# Antibody variants against a Hyphomicrobiales deaminase domain protein

The target is a CMP/dCMP-type deaminase domain-containing protein from Hyphomicrobiales.

Target sequence: MNDTELMALAQRAAGGSPNRVRQVGAAVFLCDGGEPIAACNTFPAGVADLDWRHEGDGRFVWIEHAERNAVYAAARAGRALDGATLATSFFPCIDCARAIVQTGIVRLVTPEPALEDPVWGTAFLRSRVILEEGGVELAFL

Starting antibody Fv, numbered sequentially along each chain: VH: QITLKESGPTLVKPTQTLTLTCTVSGFSLTFSDINWIRQPPGKALEWLGVITRDGETAYNAAFMSRLTITKDNSKNQVVLTMNNMDPVDTATYYCANSLSDYYLIGFEYWGQGTLVTVSS VL: DIQMTQSPSSLSASVGDRVTITCKASQDISNKLAWYQQKPGKAPKLLIYDASTRLTGVPDRFSGSGYGTDFTFTISSLQPEDIATYFCQQFKKGPLTFGQGTKLEIK

In silico complex, binder last:
């Protein structure tokens, strides 16, 4: 599966997100040659999607990131991420960058980070440093 | 019921330091970035700067030599300090949050603003 | 700094009219543009982000389009409550900058 196909899976997965501002998708192609795993930013399994949980800072409390949901789905399926390629529809945050490195993912297909953003730019620069030092190849689409 | 409210003096003399406090409710400063924006009477809005959820600051270069933004997460307060005020700094001052996931979408929630007049 | 230029500076229209406001960036901002409504004496209200995405709760008569440097904001059928100043803001690059605004009046 090539980078463009995996990104398309990630972008389609974003369509399942219940988040009201940013719908984010992730798709991972594992070295076991099985079907890719796709995920979106959403409530953890069994956690109710209630209106008040989207209000204020609720989406940061109740909704899990697409990248980490893909990682957790692989873990629950007993499928190893070592050597895998991940595509994300948005550049990952610092927390997700650490998860990507620690799971052994070696290639990330993702949009260019918004380094000039005065709110997020420093966080994205740190995420890029974590990914690069962690040996993750960045492929920007 | 997200609220932001600016408080502080409404009249400041030239050369004095302005201190404004933004008090927030309905969300945590550990999940939100607080921006300061001003609007001179009859003019465009001017972005002054931001303090991020992680406590990092970024300032508009036009103001950065006299501008400081700090916060206290436990008090739900963000403080703007602006030194050496001049009559051209007369404006309505707003605090606004950006609760965006991943990157900015603009400013979703604004305080009602406070007019600060700088005159002798 | 990225300069945002709006036109027209003021506009008078009748209830039911289609209203169009443009915003031009001095350099490419991709789709990183927001539109705000500001009523007299009130704080701005975010209507549209990423050039074309309406914030939840914003009526569908408000729409936006554009990419790069040229952006358009449209009210498909003007309502009396739409009297306000409208302005754009880029969020591609700091410092964040705003258009000078378009004052909309009902005739």
């Amino acid at each position: 599966m090539n980078d463009t196909e995996l990104m398309a899976l990630a972008q389609r997965a974003a369509g399942g997100s219940p988040n009201r501002v940013r719908q984010v998708g992730a798709a991972v192609f594992l070295c076991d040659g099985g079907e890719p795993i796709a995920a979106c930013n959403t409530f953890p399994a069994g956690v109710a999607d209630l209106d008040w949980r989207h209000e204020g800072d609720g989406r940061f409390v109740w909704i899990e990131h697409a990248e980490r949901n893909a990682v957790y789905a692989a873990a629950r399926a007993g499928r190893a991420l070592d050597g895998a390629t991940l595509a994300t529809s948005f550049f990952p945050c610092i927390d997700c960058a650490r998860a990507i490195v620690q799971t052994g993912i070696v290639r990330l297909v993702t949009p260019e980070p918004a380094l000039e953003d005065p709110v997020w730019g420093t966080a994205f620069l740190r995420s890029r440093v974590i990914l690069e030092e962690g040996g993750v190849e960045l492929a920007f689409l | 019921q997200i609220t932001l409210k600016e408080s502080g003096p409404t009249l400041v003399k030239p050369t004095q330091t302005l201190t404004l406090t933004c008090t927030v409710s309905g969300f945590s400063l550990t999940f939100s970035d607080i921006n300061w924006i001003r609007q001179p009477p009859g003019k465009a809005l001017e972005w002054l700067g931001v303090i991020t959820r992680d406590g990092e600051t970024a300032y508009n270069a036009a103001f950065m030599s006299r501008l400081t933004i700090t916060k206290d997460n436990s008090k739900n307060q963000v403080v703007l300090t602006m030194n050496n005020m001049d009559p051209v700094d007369t404006a309505t001052y707003y605090c606004a949050n950006s609760l965006s996931d991943y990157y900015l979408i603009g400013f979703e929630y604004w305080g009602q603003g406070t007019l600060v007049t700088v005159s002798s | 700094d990225i300069q945002m230029t709006q036109s027209p500076s003021s506009l008078s229209a009748s209830v039911g009219d289609r209203v169009t406001i443009t915003c031009k960036a001095s350099q490419d901002i991709s789709n990183k543009l927001a539109w705000y409504q500001q009523k007299p004496g009130k704080a701005p209200k975010l209507l549209i982000y990423d050039a074309s995405t309406r914030l939840t709760g914003v009526p569908d008569r408000f729409s936006g389009s554009g990419y790069g440097t040229d952006f358009t904001f449209t009210i498909s059928s003007l309502q009396p409550e739409d009297i306000a100043t409208y302005f754009c803001q880029q969020f591609k690059k700091g410092p964040l900058t705003f258009g000078q605004g378009t004052k909309l009046e009902i005739k």

All structures and outcomes here are computed predictions about the interface, not measurements.

## Heavy E56G

Problem: What happens when glycine replaces this CDR-H2 glutamate?

Solution: Predicted affinity decreases sharply. Heavy Glu56 forms a salt bridge with Arg126 on a target helix, while the glycine design has no reliable modelled pose. Losing the negative charge is a likely cause, and added loop flexibility may contribute.

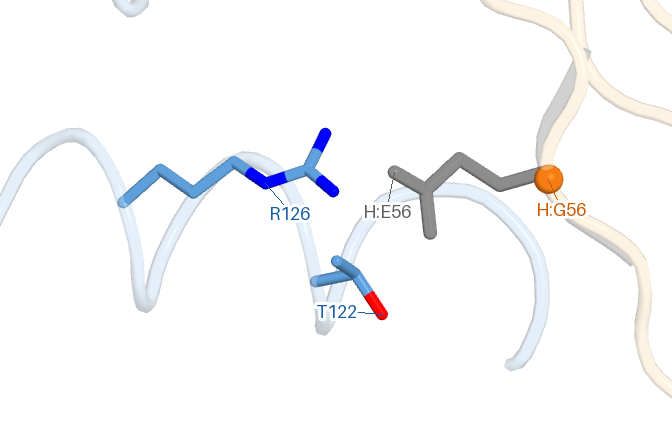
Heavy E56G near target Thr122 and Arg126, with the old side chain gray, the new residue orange and target residues blue. Here and below, any dashes link polar atoms that lie close in one sampled model; some don't hold up in repeat predictions, and the text doesn't count them.

## Heavy L104W

Problem: How does tryptophan fare in place of this CDR-H3 leucine?

Solution: The design is expected to be a weaker binder than the start. Heavy Leu104 rests against target Asp117, Pro118 and Val119 and makes a backbone hydrogen bond with target Arg22. A rigid indole may fit that loop poorly, though the new complex is too uncertain to show it.

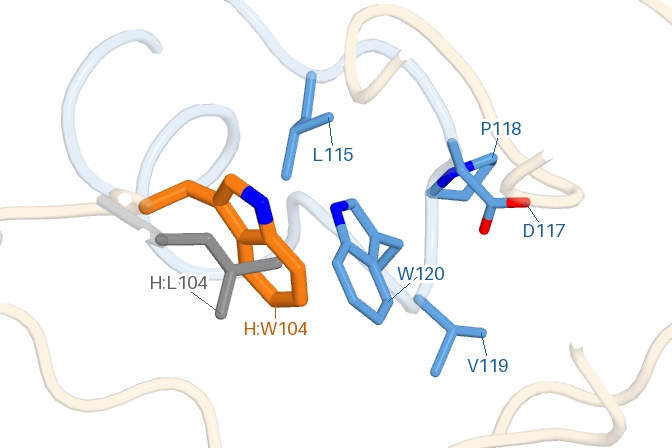
Heavy L104W beside target Asp117, Pro118, Val119 and Trp120.

## Heavy S100F

Problem: What does phenylalanine do at a small, polar CDR-H3 position?

Solution: The swap is predicted to be highly damaging. Heavy Ser100 only grazes target Arg59, Phe60 and Trp120. With phenylalanine, the antibody cannot be placed confidently, which suggests that light contact need not mean room for a ring.

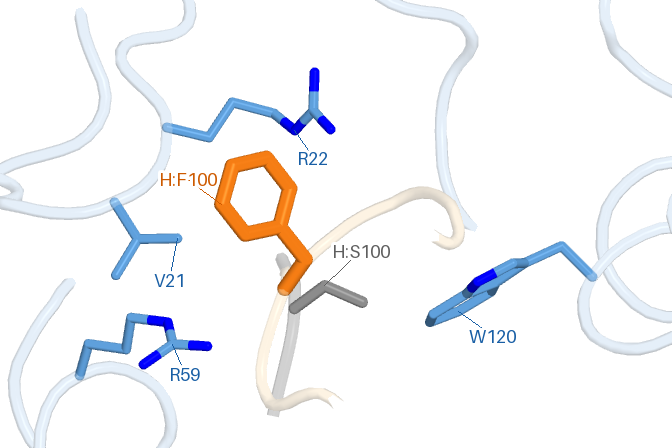
Heavy S100F with target Val21, Arg22, Arg59 and Trp120.

## Heavy L104F

Problem: How does phenylalanine compare with the starting heavy Leu104?

Solution: A much weaker binder is expected. No dependable arrangement replaces leucine's fit along target Asp117 to Val119. Both aromatic swaps point to a preference for a branched aliphatic shape, but the contacts do not explain why the smaller ring fares worse.

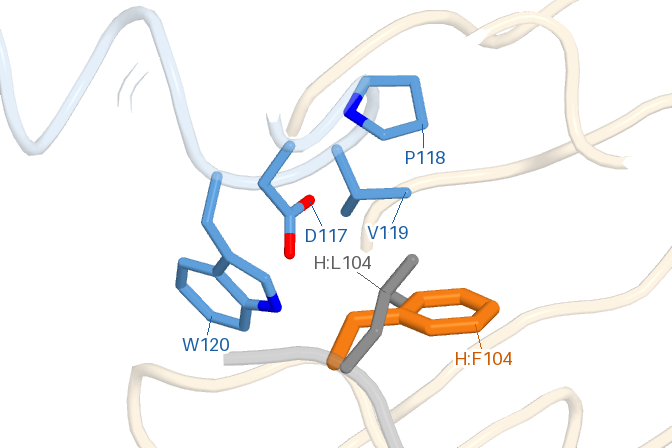
Heavy L104F beside target Asp117, Pro118, Val119 and Trp120.

## Heavy E56D

Problem: What follows from shortening the CDR-H2 glutamate by one carbon?

Solution: Predicted affinity increases, making this the best design so far. Heavy Asp56 keeps the salt bridge to target Arg126, although heavy Leu104 loses its backbone hydrogen bond with target Arg22. The shorter acid may give up less freedom when it pairs with arginine. The swap carries forward.

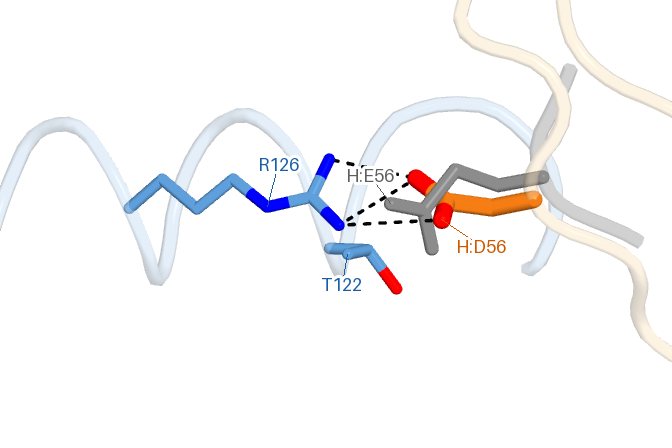
Heavy E56D near target Thr122 and Arg126.

## Heavy F31Y/T52E

Problem: What comes of adding a hydroxyl in CDR-H1 and an acid in CDR-H2?

Solution: Against the E56D design, the pair is predicted to be strongly deleterious. Beforehand, heavy Phe31 lies against target Asp57 and Phe60, and heavy Thr52 against target Val119. Afterward, the pose is uncertain. Burying polar groups near hydrophobic residues could be costly, but neither swap can be blamed individually.

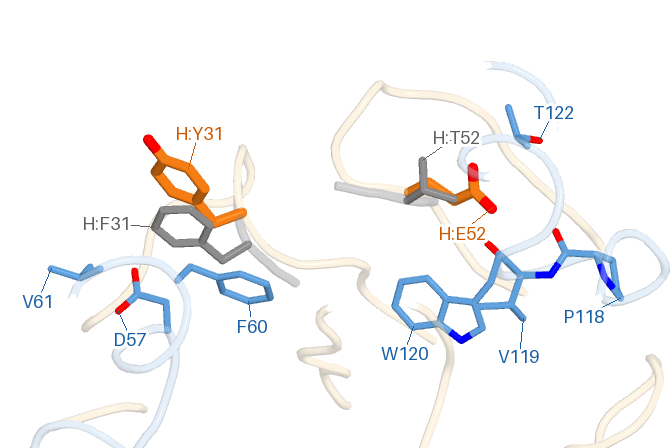
Heavy F31Y/T52E with target residues including Asp57, Phe60 and Val119.

## Heavy T30I / light F91V

Problem: How do isoleucine in CDR-H1 and valine in CDR-L3 perform together?

Solution: They are predicted to be beneficial, and both join the best design so far. Heavy position 30 has no consistent target contact before or after, and light position 91 only brushes target Asp117 either way.

Elsewhere, heavy Asp56 gains contact with target Thr122, and heavy Asp101 gains a backbone hydrogen bond with target Arg22. Heavy Tyr102 loses its packing against target His65 and its hydrogen bonds to target His65 and Glu67. The loops may be settling differently, but these mixed changes neither clearly explain the gain nor credit either swap.

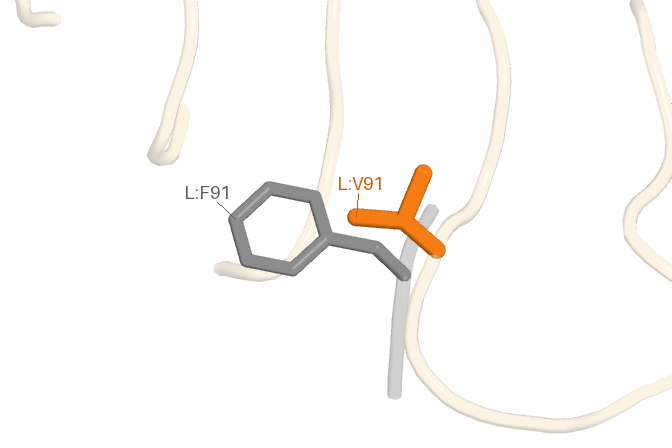
Light F91V, with no target residue near enough to draw.

## Heavy L99R

Problem: What does a positive charge do in place of this CDR-H3 leucine?

Solution: Predicted affinity decreases relative to the best design so far. Heavy Leu99 touches target Gly56 and makes a backbone hydrogen bond with target Arg59. Arginine gives up both and merely skims target Arg20 and Val21.

Heavy Ser100 picks up hydrogen bonds with target Arg59 and Trp120 and packs against the latter, but heavy Asp101 loses contact with target Phe60, as does heavy Tyr102 with target Phe124. This arginine-rich surface probably disfavors another positive charge.

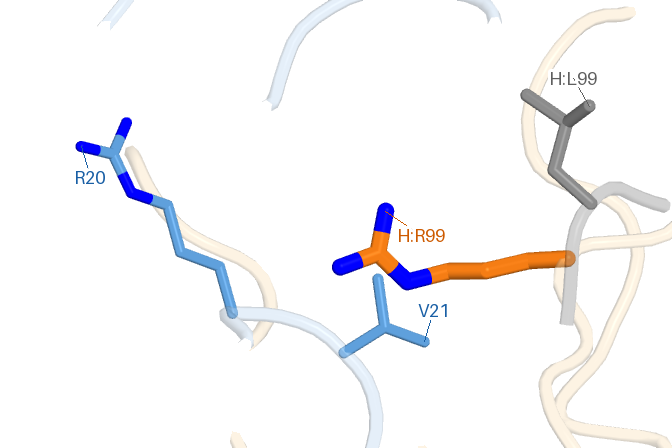
Heavy L99R near target Arg20 and Val21, with the old binder overlaid on the new pose.

## Heavy R53F/D56Y

Problem: What if two charged CDR-H2 residues become aromatic?

Solution: The result is expected to be a far weaker binder. Heavy Arg53 had leaned on target Trp120, while heavy Asp56 touched target Thr122 and paired with Arg126. No trustworthy pose emerges after the swaps. Removing the acid may hurt, as it seems to in E56G, though the effect of R53F cannot be separated.

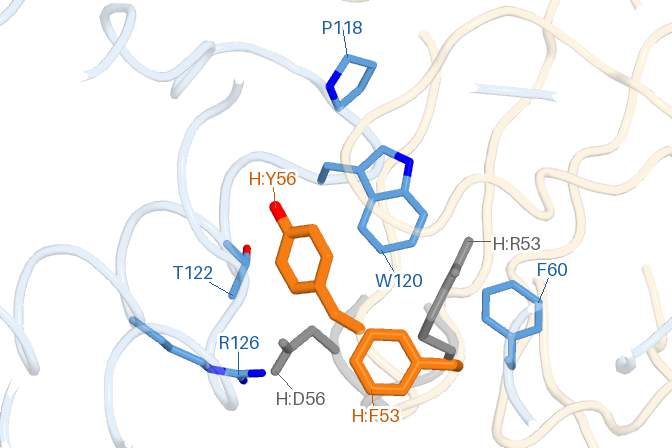
Heavy R53F/D56Y with target residues including Trp120, Thr122 and Arg126.

## Heavy D101R

Problem: What is the effect of reversing a charge in the middle of CDR-H3?

Solution: Predicted affinity decreases steeply. Heavy Asp101 forms salt bridges with target Arg22 and Arg59 and nestles against target Phe60 and Trp120. An arginine here would plausibly repel both charged partners, consistent with the lack of a convincing modelled complex.

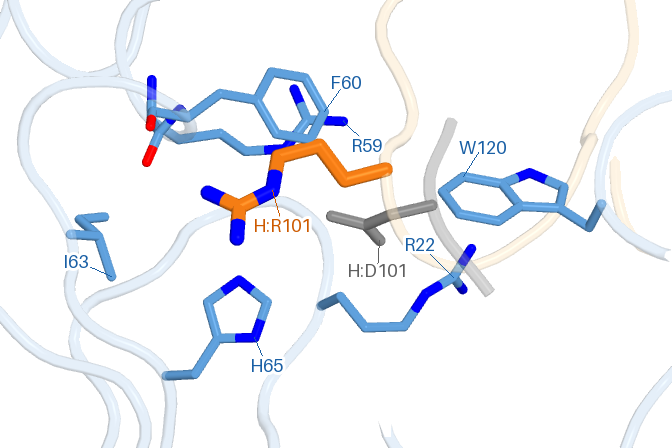
Heavy D101R overlaid on the earlier design's pose, among target Arg22, Arg59, Phe60 and Trp120.

## Light L96F

Problem: How does an aromatic ring compare with leucine in CDR-L3?

Solution: This swap is predicted to be severely deleterious. Light Leu96 makes hydrophobic contact with target Pro118. The bulkier phenylalanine may crowd the proline or neighboring antibody residues, but its placement is unresolved.

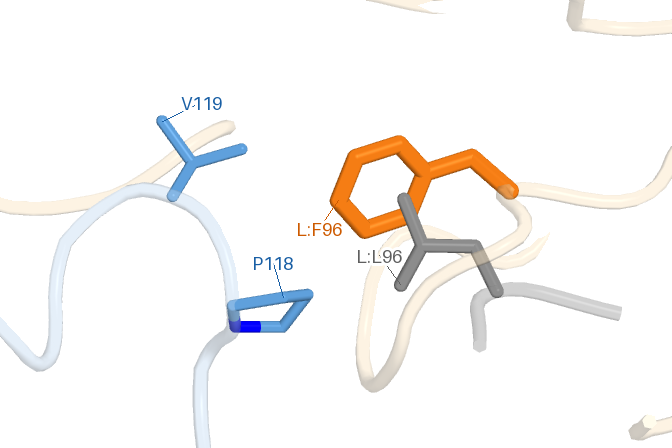
Light L96F beside target Pro118 and Val119.

## Heavy Y102W / light L96F

Problem: What happens when a CDR-H3 tryptophan accompanies that light-chain swap?

Solution: Predicted affinity falls far below that of the best design so far. Heavy Tyr102 contacts target Arg22, Val24, Phe90 and Phe124, and light Leu96 meets target Pro118. Their replacements yield no reliable pose. Since light L96F alone is predicted to be very damaging, this says little about the tryptophan beyond its failure to compensate.

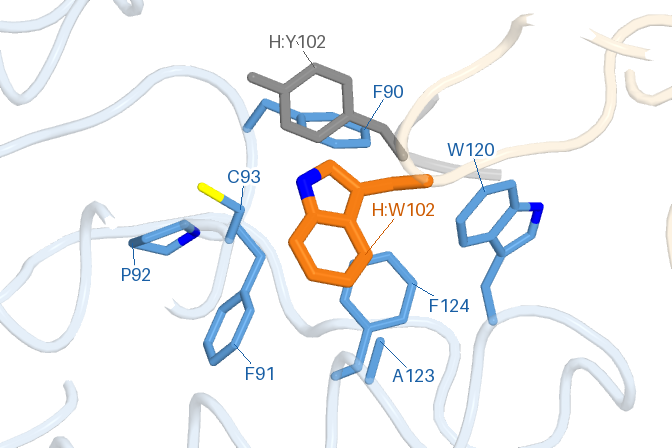
Heavy Y102W with target residues including Phe90, Phe91, Trp120 and Phe124.

## Heavy F31Y/R53Y

Problem: How do tyrosines fare at these CDR-H1 and CDR-H2 positions?

Solution: Together they are predicted to be highly damaging. Heavy Phe31 covers target Asp57, Phe60 and Val61, and heavy Arg53 lies against target Trp120. The new contacts cannot be assigned confidently. Both designs containing F31Y fare badly, hinting that a hydroxyl is unwelcome there, but that swap is never tested alone.

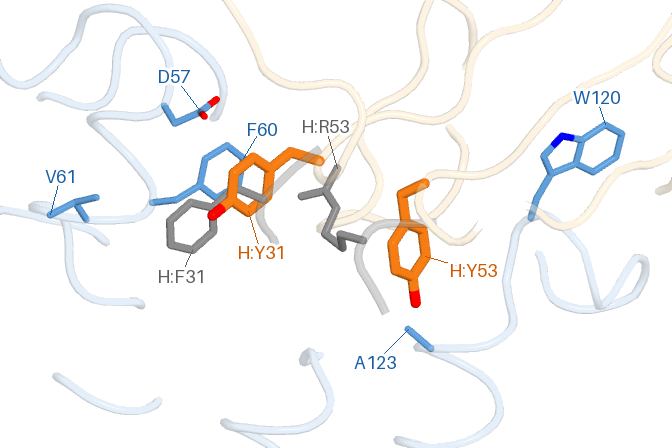
Heavy F31Y/R53Y with target Asp57, Phe60, Val61 and Trp120.

## Light G94F

Problem: What does a large side chain do in place of this CDR-L3 glycine?

Solution: The swap is predicted to be advantageous and is kept. Light Gly94 makes only glancing contact with target Glu116 and Pro118, whereas phenylalanine settles against target Pro118 and Val119.

Heavy Leu99 also gains contact with target Asp57. Meanwhile, heavy Asp33 and Thr52 lose touch with target Val119, and heavy Trp47 with target Pro118. The ring appears to take over this hydrophobic patch, perhaps covering it more effectively.

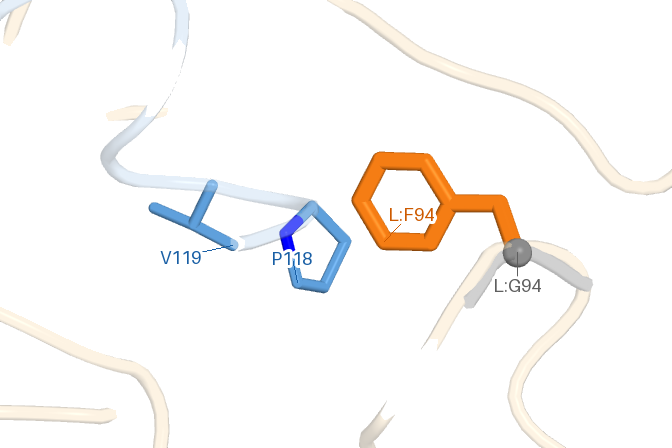
Light G94F beside target Pro118 and Val119, with the old binder overlaid on the new pose.

## What this target wants from a binder

The best design overall combines heavy T30I/E56D with light F91V/G94F. It is expected to be a much stronger binder than the start, and its interface is modelled with confidence.

Final sequence: VH: QITLKESGPTLVKPTQTLTLTCTVSGFSLIFSDINWIRQPPGKALEWLGVITRDGDTAYNAAFMSRLTITKDNSKNQVVLTMNNMDPVDTATYYCANSLSDYYLIGFEYWGQGTLVTVSS VL: DIQMTQSPSSLSASVGDRVTITCKASQDISNKLAWYQQKPGKAPKLLIYDASTRLTGVPDRFSGSGYGTDFTFTISSLQPEDIATYFCQQVKKFPLTFGQGTKLEIK

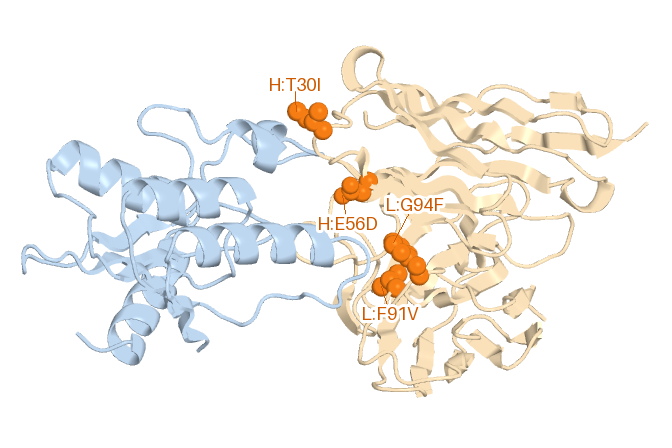
The final complex, with the target pale blue, the binder pale orange and side chains that differ from the start as orange spheres.

The predictions favor acids facing the target's arginines: heavy Asp101 for Arg22 and Arg59, and heavy Asp56, in preference to glutamate, for Arg126.

They also favor aromatic rings on particular hydrophobic patches. Heavy Phe31 covers target Phe60 and Val61, heavy Tyr102 meets target Phe90 and Phe124, and light Phe94 caps target Pro118 and Val119. Leucine is preferred over the replacements tried at heavy 99 and 104, which combine packing with backbone hydrogen bonds to target Arg59 and Asp117, respectively. Heavy Arg53 rests on target Trp120, while heavy Ile2, Phe27 and Ser28 line the target's Gly56–Asp57 loop.

The predictions argue against removing either acid, placing arginine at heavy 99 or 101, and introducing phenylalanine at heavy 100, heavy 104 or light 96, or tryptophan at heavy 104. Where a ring goes matters: beside the same target proline, phenylalanine is predicted to be beneficial at light 94 and strongly deleterious at light 96.